Target, the Complex 1 LYR protein domain-containing protein from Auriculariopsis ampla: MPPMSGLQREVSALYRRALRMAARKDPAKRADWSTFVRYTFRTRAESVGPRDVGAIEYLMRQGRKQLELYEEESVRNCSVTSEMRAWDDAQRRRSPKDPQR

Starting binder, a nanobody: QVQLQESGGGLVQAGGSLRLSCAVSGSTSNILRMDWYRQAPGKQRELVASLGLGGSTTYADSVKGRFTITRDNAKNTVYLQMNSLKPEDTAVYYCHAIKDGFGTPAPPEPYWGQGTQVTVSS

Structure prediction before any mutation:
Amino acid sequence: MPPMSGLQREVSALYRRALRMAARKDPAKRADWSTFVRYTFRTRAESVGPRDVGAIEYLMRQGRKQLELYEEESVRNCSVTSEMRAWDDAQRRRSPKDPQR
Amino acid sequence: QVQLQESGGGLVQAGGSLRLSCAVSGSTSNILRMDWYRQAPGKQRELVASLGLGGSTTYADSVKGRFTITRDNAKNTVYLQMNSLKPEDTAVYYCHAIKDGFGTPAPPEPYWGQGTQVTVSS
Repeated sequence: MPPMSGLQREVSALYRRALRMAARKDPAKRADWSTFVRYTFRTRAESVGPRDVGAIEYLMRQGRKQLELYEEESVRNCSVTSEMRAWDDAQRRRSPKDPQR
Repeated sequence: QVQLQESGGGLVQAGGSLRLSCAVSGSTSNILRMDWYRQAPGKQRELVASLGLGGSTTYADSVKGRFTITRDNAKNTVYLQMNSLKPEDTAVYYCHAIKDGFGTPAPPEPYWGQGTQVTVSS
């Protein structure tokens, strides 16, 4: 079981790298890219169990390859649906004590 | 694209068993998971069983121990074996898949079957 803790750290590092990629996009597109990253990671995480080492490693390899592509300056836009936005808003819903602005 | 076709629904007495099938056709590469959902009249659609990429399974608490999700890769078919059926299991059952958007900056996409009715009489 030694690979499991190392693998979890690799998944977390990939997630942080993906969020950094989104933050480097044009300011007008950053919200969409962030939603895309959060939704994609959640969906892939929901598709494997914590001990599915082979499946996790496969998704990590695919994710690294995809992220290298997305980090290119020529890749400016991503697809975000209304369902993804609604999901993302629900996950980030503010508490009832949120100050008025 | 992926097409999902359910079969095996019908009318069954409480305590009985039924096996639902979901035939998967089209471009089946990069499917991340296969699920069964159900929707009773006036209720929200709920996840019943899930079969992940590595073969791991999860079940709703209300069906755990009674339902089993399996896959036959040779037939590209996912099954839901439903045992010890209760009237509360009456619903339209939907096959559902999530497919990865590999090669484009596009999210994983859901696909749904048309549904199959399961009716459990008391």

The site was largely helical, with loops around target D52 and S79. The nanobody met it through all three complementarity-determining regions (CDRs), with CDR2 near target S47 and CDR3 stretching from target R44 to S79. Residues are numbered sequentially along each chain, not by an antibody scheme. Every structure and outcome here was computed, and none was measured. Each design was built on and compared with the template, the best sequence up to that point. Swaps always refer to binder residues.

## Design 1: L53G and D100Y

In CDR2, L53 lay against target A55, Y58 and L59 and made a backbone hydrogen bond with S47. In CDR3, D100 formed a salt bridge with target R44. Under L53G and D100Y, predicted affinity fell sharply. No reliable pose emerged, perhaps because a hydrophobic anchor and a charge pair vanished together. The template stayed.

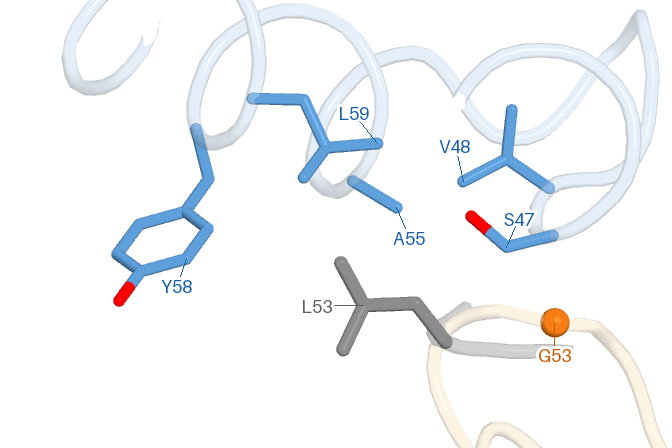
L53G beside target S47, V48, A55, Y58 and L59, with the old side chain gray, the new one orange and target residues blue. Only one of the repeated predictions is pictured each time, with dashes for its possible hydrogen bonds; the text counts only contacts that most of the models share.

## Design 2: L32W and G103I

L32 in CDR1 grazed target T43, R44, S47 and L59, while G103 in CDR3 brushed target L69. The variant was predicted to bind worse and was dropped. Its placement was uncertain, though either larger side chain may have lacked room.

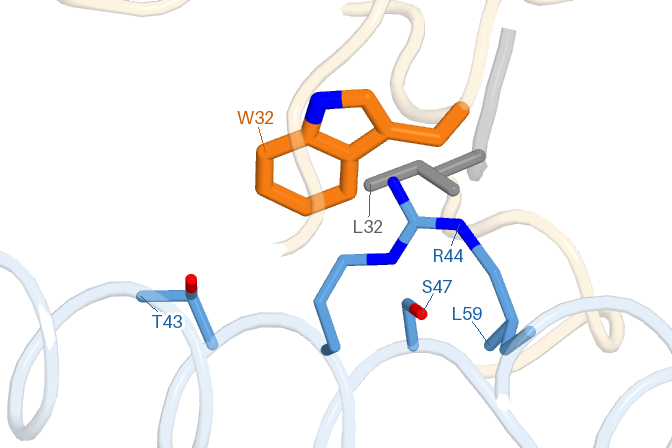
L32W with target T43, R44, S47 and L59.

## Design 3: L53R and F102L

These swaps replaced L53, on its hydrophobic patch, and CDR3's F102, which rested against target Q62 and Q66. The modelled complex was likely looser than the template's, and both were discarded. There was no dependable pose to inspect, but burying a charge or losing the ring could each have been costly.

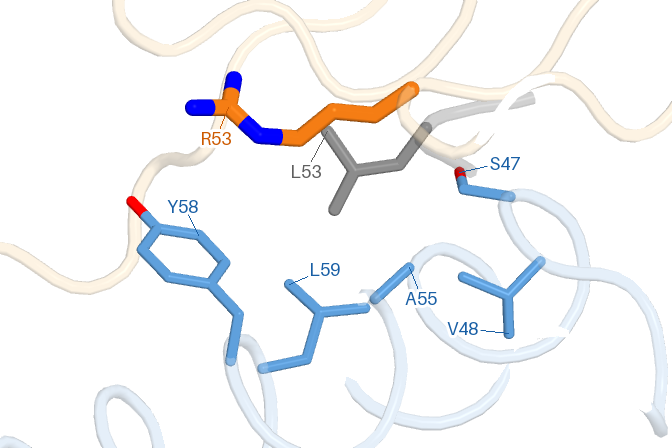
L53R, overlaid on the earlier pose, with target S47, V48, A55, Y58 and L59.

## Design 4: G101H and P107A

In CDR3, G101 had no steady contact, and P107 sat against target F36, Y39, S79 and M84. Compared with the template, the variant bound tighter in the prediction and took its place. H101 made a backbone hydrogen bond to target Q66, and A107 kept the proline's partners except S79, although binder L53 lost target Y58. The loop may have settled more comfortably, but neither swap could be credited alone.

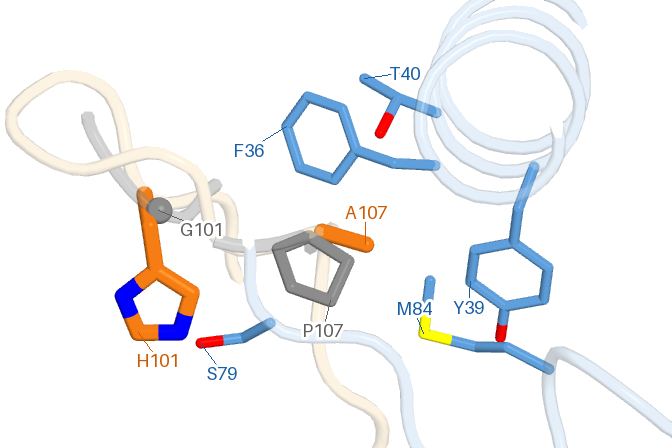
P107A and G101H, with target F36, Y39, T40, S79 and M84.

## Design 5: G54L and S56I

In CDR2, G54 lightly touched target D52 and A55, and S56 hydrogen-bonded to that aspartate. The expectation was that the pair weakened binding greatly, so it was set aside. No trustworthy pose was found. Plausibly, two greasy side chains made poor neighbors for a carboxylate that had lost its hydrogen-bond partner.

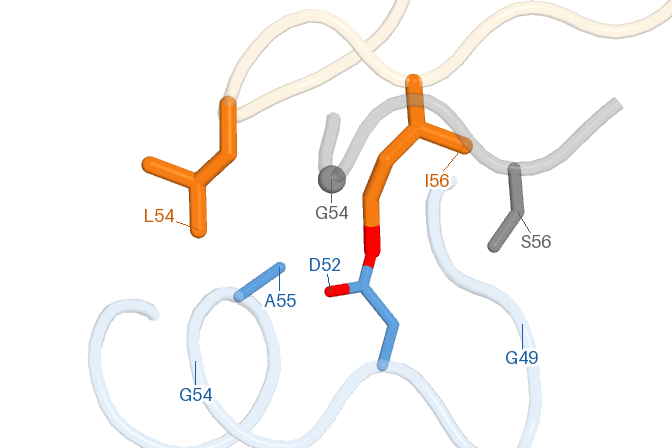
G54L and S56I near target G49, D52, G54 and A55.

## Design 6: G52L

The binder's G52, in CDR2, only skimmed target S47. Under G52L, predicted affinity rose sharply, and this became the template. The leucine nestled against target S47 and V48, probably filling space that glycine had left empty. The gain came despite the loss of a salt bridge that binder R33 had been making with target E46.

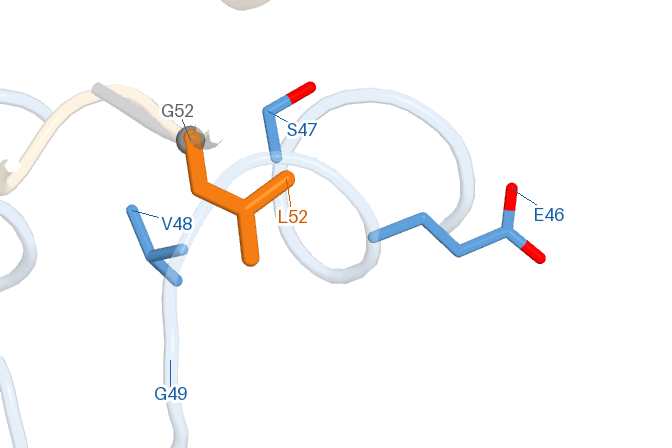
G52L with target E46, S47, V48 and G49.

## Design 7: P105T and A106R

In CDR3, P105 contacted target W33, Y70 and C78 and made a backbone hydrogen bond with S79. A106 grazed target F36, Y70 and S79. The variant was predicted to bind better and became the template.

T105 kept the proline's contacts except W33, while R106 remained peripheral. The backbone bond to target Q66 passed from binder H101 to T104, and binder L53 regained target Y58. This suggests a small resettling of the interface, though the two swaps were not separated.

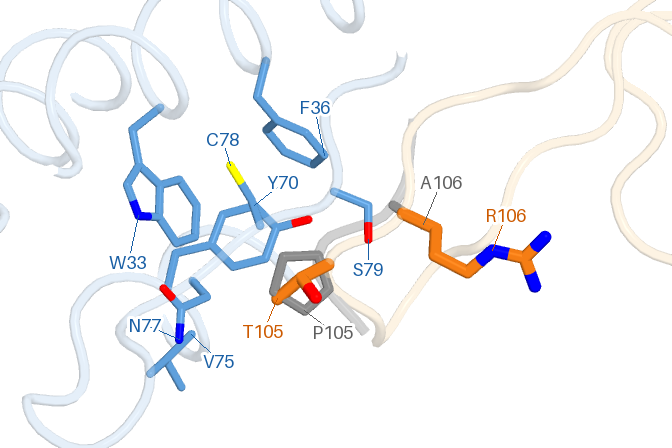
P105T and A106R with target W33, F36, Y70, V75, N77, C78 and S79.

## Design 8: T104V

T104 in CDR3 made backbone hydrogen bonds to target Q66 and Y70. The modelled complex bearing T104V was likely no different in strength, and the template stayed. The Q66 bond disappeared, Y70 was retained, and binder T105 gained a bond to the backbone of target N77. The hydroxyl at 104 therefore seemed dispensable.

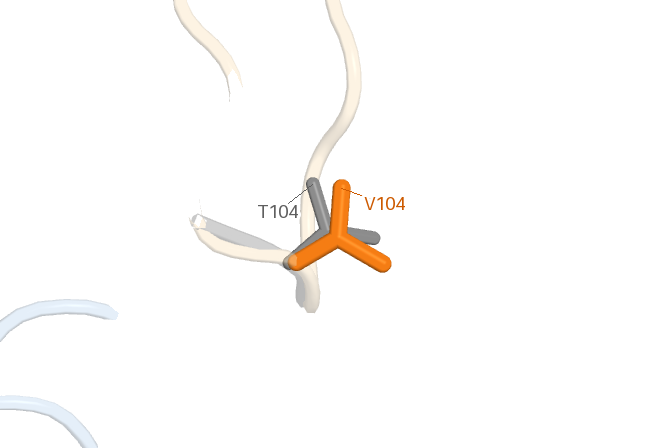
T104V, with no target residue close enough to be drawn.

## Design 9: R106Y

R106 had only glancing contact with target F36 and S79. Variant and template bound about the same in the prediction, so arginine remained. The tyrosine leaned on target S79, apparently too modest a contact to matter.

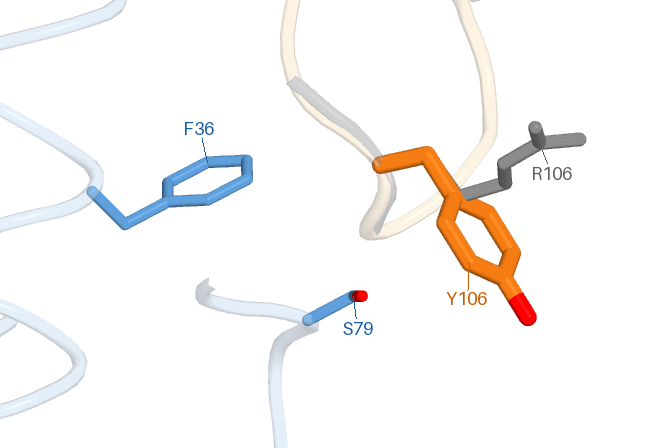
R106Y with target F36 and S79.

## Design 10: L32Y and R106Y

L32 now lay against target R44 and S47, and R106 still skimmed target F36 and S79. Together, the swaps were expected to weaken binding greatly and were not kept. Y32 met target L59 instead of the leucine's partners, Y106 again leaned on S79, and binder I98 reached target T43. Since R106Y alone had been neutral, L32Y was the likely cause. As with tryptophan earlier, an aromatic ring may have fitted poorly here.

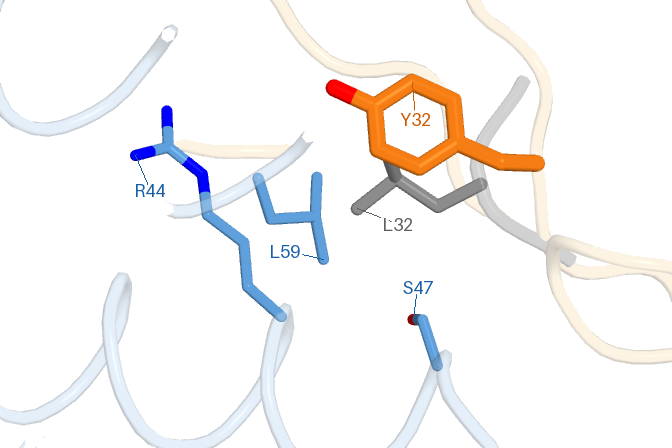
L32Y with target R44, S47 and L59.

## Design 11: F102I and T105S

F102 now contacted target R44, Y58, L59 and Q62. T105 touched target Y70 and C78 and bonded to the S79 backbone. With both swapped, predicted affinity went down, and the template stayed.

I102 reached only Q62. S105 lost Y70 but gained a bond to the target N77 backbone. The binder's L53 also lost target Y58, and its T104 lost target Q66. Both smaller side chains covered less surface, so either could have contributed.

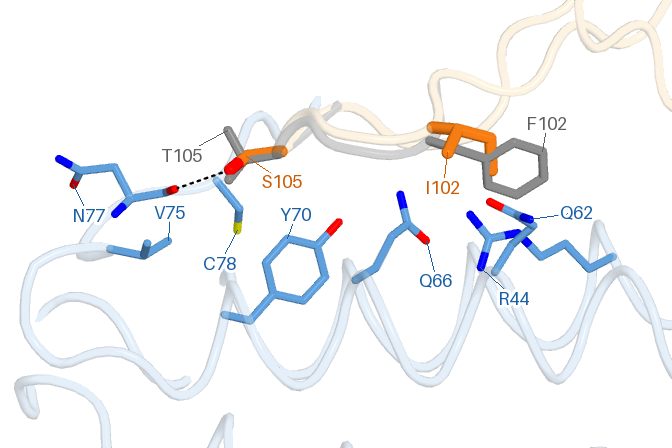
T105S and F102I with target R44, Q62, Q66, Y70, V75, N77 and C78.

## Design 12: R33Y and D100Y

R33 in CDR1 hydrogen-bonded to the backbone of target E46 and touched S47, while D100 paired with target R44. The variant was predicted to bind far worse and was dropped. It had no convincing pose, possibly because two polar anchors were removed at once.

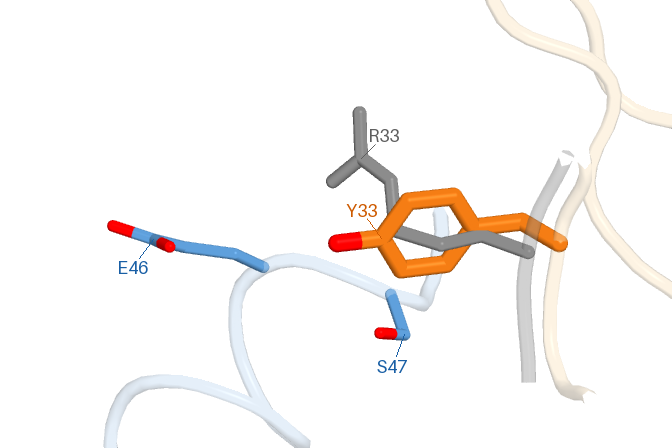
R33Y, overlaid on the earlier pose, with target E46 and S47.

## Design 13: D100W and T104G

These swaps replaced D100, the partner of target R44, and T104, with its backbone bonds to target Q66 and Y70. The modelled complex was likely looser, and the template stayed.

W100 spread over target Y39, T40, T43 and R44, and G104 kept only Y70. Binder H101 and F102 picked up backbone bonds to target Q66, and A107 reached target S79. However, binder L32 lost target R44, and binder L53 and F102 both lost target Y58. The new contacts may not have repaid the missing salt bridge, though glycine could also have slackened the loop.

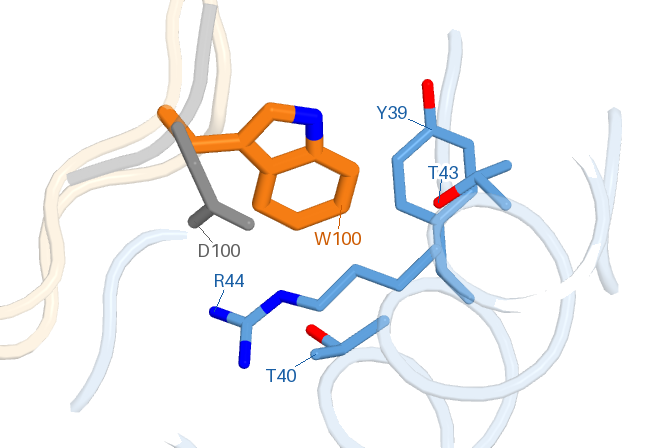
D100W with target Y39, T40, T43 and R44.

## Design 14: A107G

A107 sat against target F36, Y39 and M84. Variant and template bound about equally in the prediction, and alanine was retained. Glycine merely grazed target F36, T40 and M84, and binder F102 lost target Y58. The contacts did not explain why this cost so little.

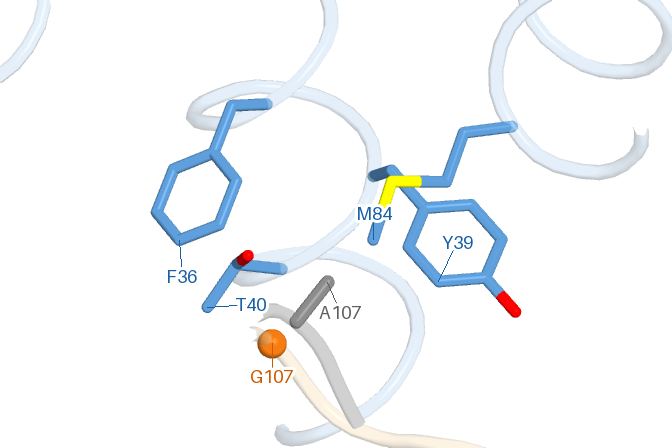
A107G with target F36, Y39, T40 and M84.

## Design 15: G54T

The binder's G54 just brushed target A55. G54T was expected to weaken binding and was not adopted. Threonine touched target D52 and A55 and even hydrogen-bonded to the aspartate, but binder L53 lost target Y58. A side chain here may have nudged CDR2 out of place, which would also fit the earlier result with leucine.

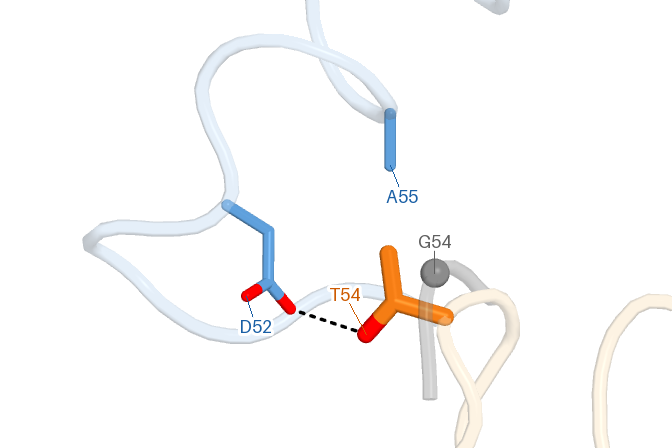
G54T with target D52 and A55.

## Design 16: L52E and T104I

L52 rested on target S47 and V48, and T104 made backbone bonds to target Q66 and Y70. Under the two swaps, predicted affinity dropped steeply, and the template stayed. No reliable pose emerged. Because valine had been tolerated at 104, suspicion fell on the charge placed beside target V48, although the larger isoleucine could not be cleared.

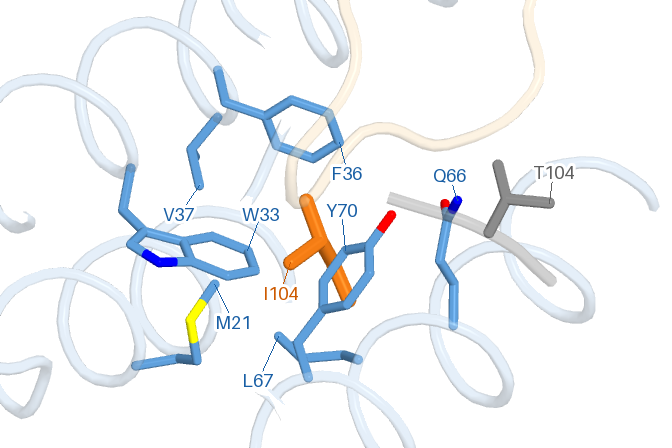
T104I, overlaid on the earlier pose, with target M21, W33, F36, V37, Q66, L67 and Y70.

## Design 17: L52A and R106E

L52 filled the space by target S47 and V48, while R106 skimmed target F36 and S79. The variant was predicted to bind worse and was dropped. A52 reached only V48, and E106 stayed marginal. Binder R33 lost its bond to target E46, and binder L53 lost target Y58. Lost bulk at 52 would fit the benefit of G52L, but the charge reversal may also have mattered.

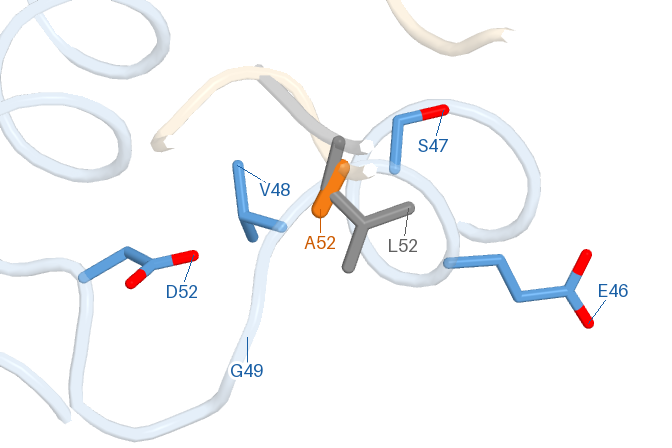
L52A with target E46, S47, V48, G49 and D52.

## What the target wants

The best design was design 7, carrying G52L, G101H, P105T, A106R and P107A. It had a confidently modelled interface and was predicted to bind far better than the start.

Final sequence: QVQLQESGGGLVQAGGSLRLSCAVSGSTSNILRMDWYRQAPGKQRELVASLLLGGSTTYADSVKGRFTITRDNAKNTVYLQMNSLKPEDTAVYYCHAIKDHFGTTRAPEPYWGQGTQVTVSS

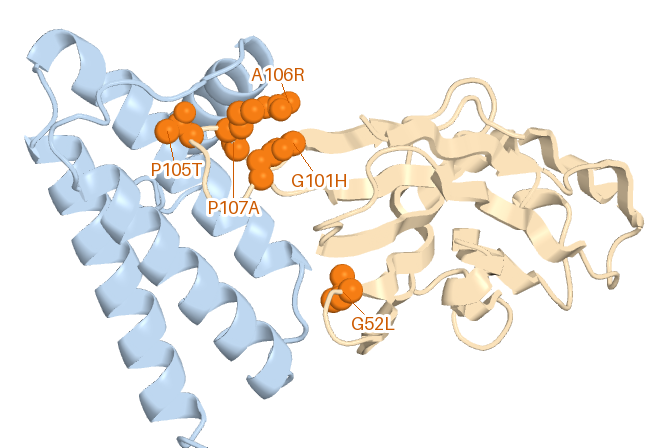
The final complex, with the target pale blue, the binder pale orange and side chains that differ from the start as orange spheres.

The predictions favored hydrophobic side chains around target S47, V48, A55, Y58 and L59. Binder L52 had the clearest support, alongside L53, L32 and the ring of F102. They also favored keeping binder D100 opposite target R44 and binder R33 by the E46 backbone, although these were only changed in pairs of swaps.

Further along CDR3, backbone hydrogen bonds tied binder T104 to target Q66 and Y70, and T105 to target S79. A small residue sufficed at 107, beside target F36, and the unchanged P108 covered target T40 and T43. Position 104 tolerated valine, and 106 tolerated tyrosine.

The predictions argued against replacing binder G54 and against aromatic rings at 32. More tentatively, they disfavored charged or very small residues at 52 and 53, aromatics at 33 and 100, smaller side chains at 102, and a hydrophobic residue in place of S56.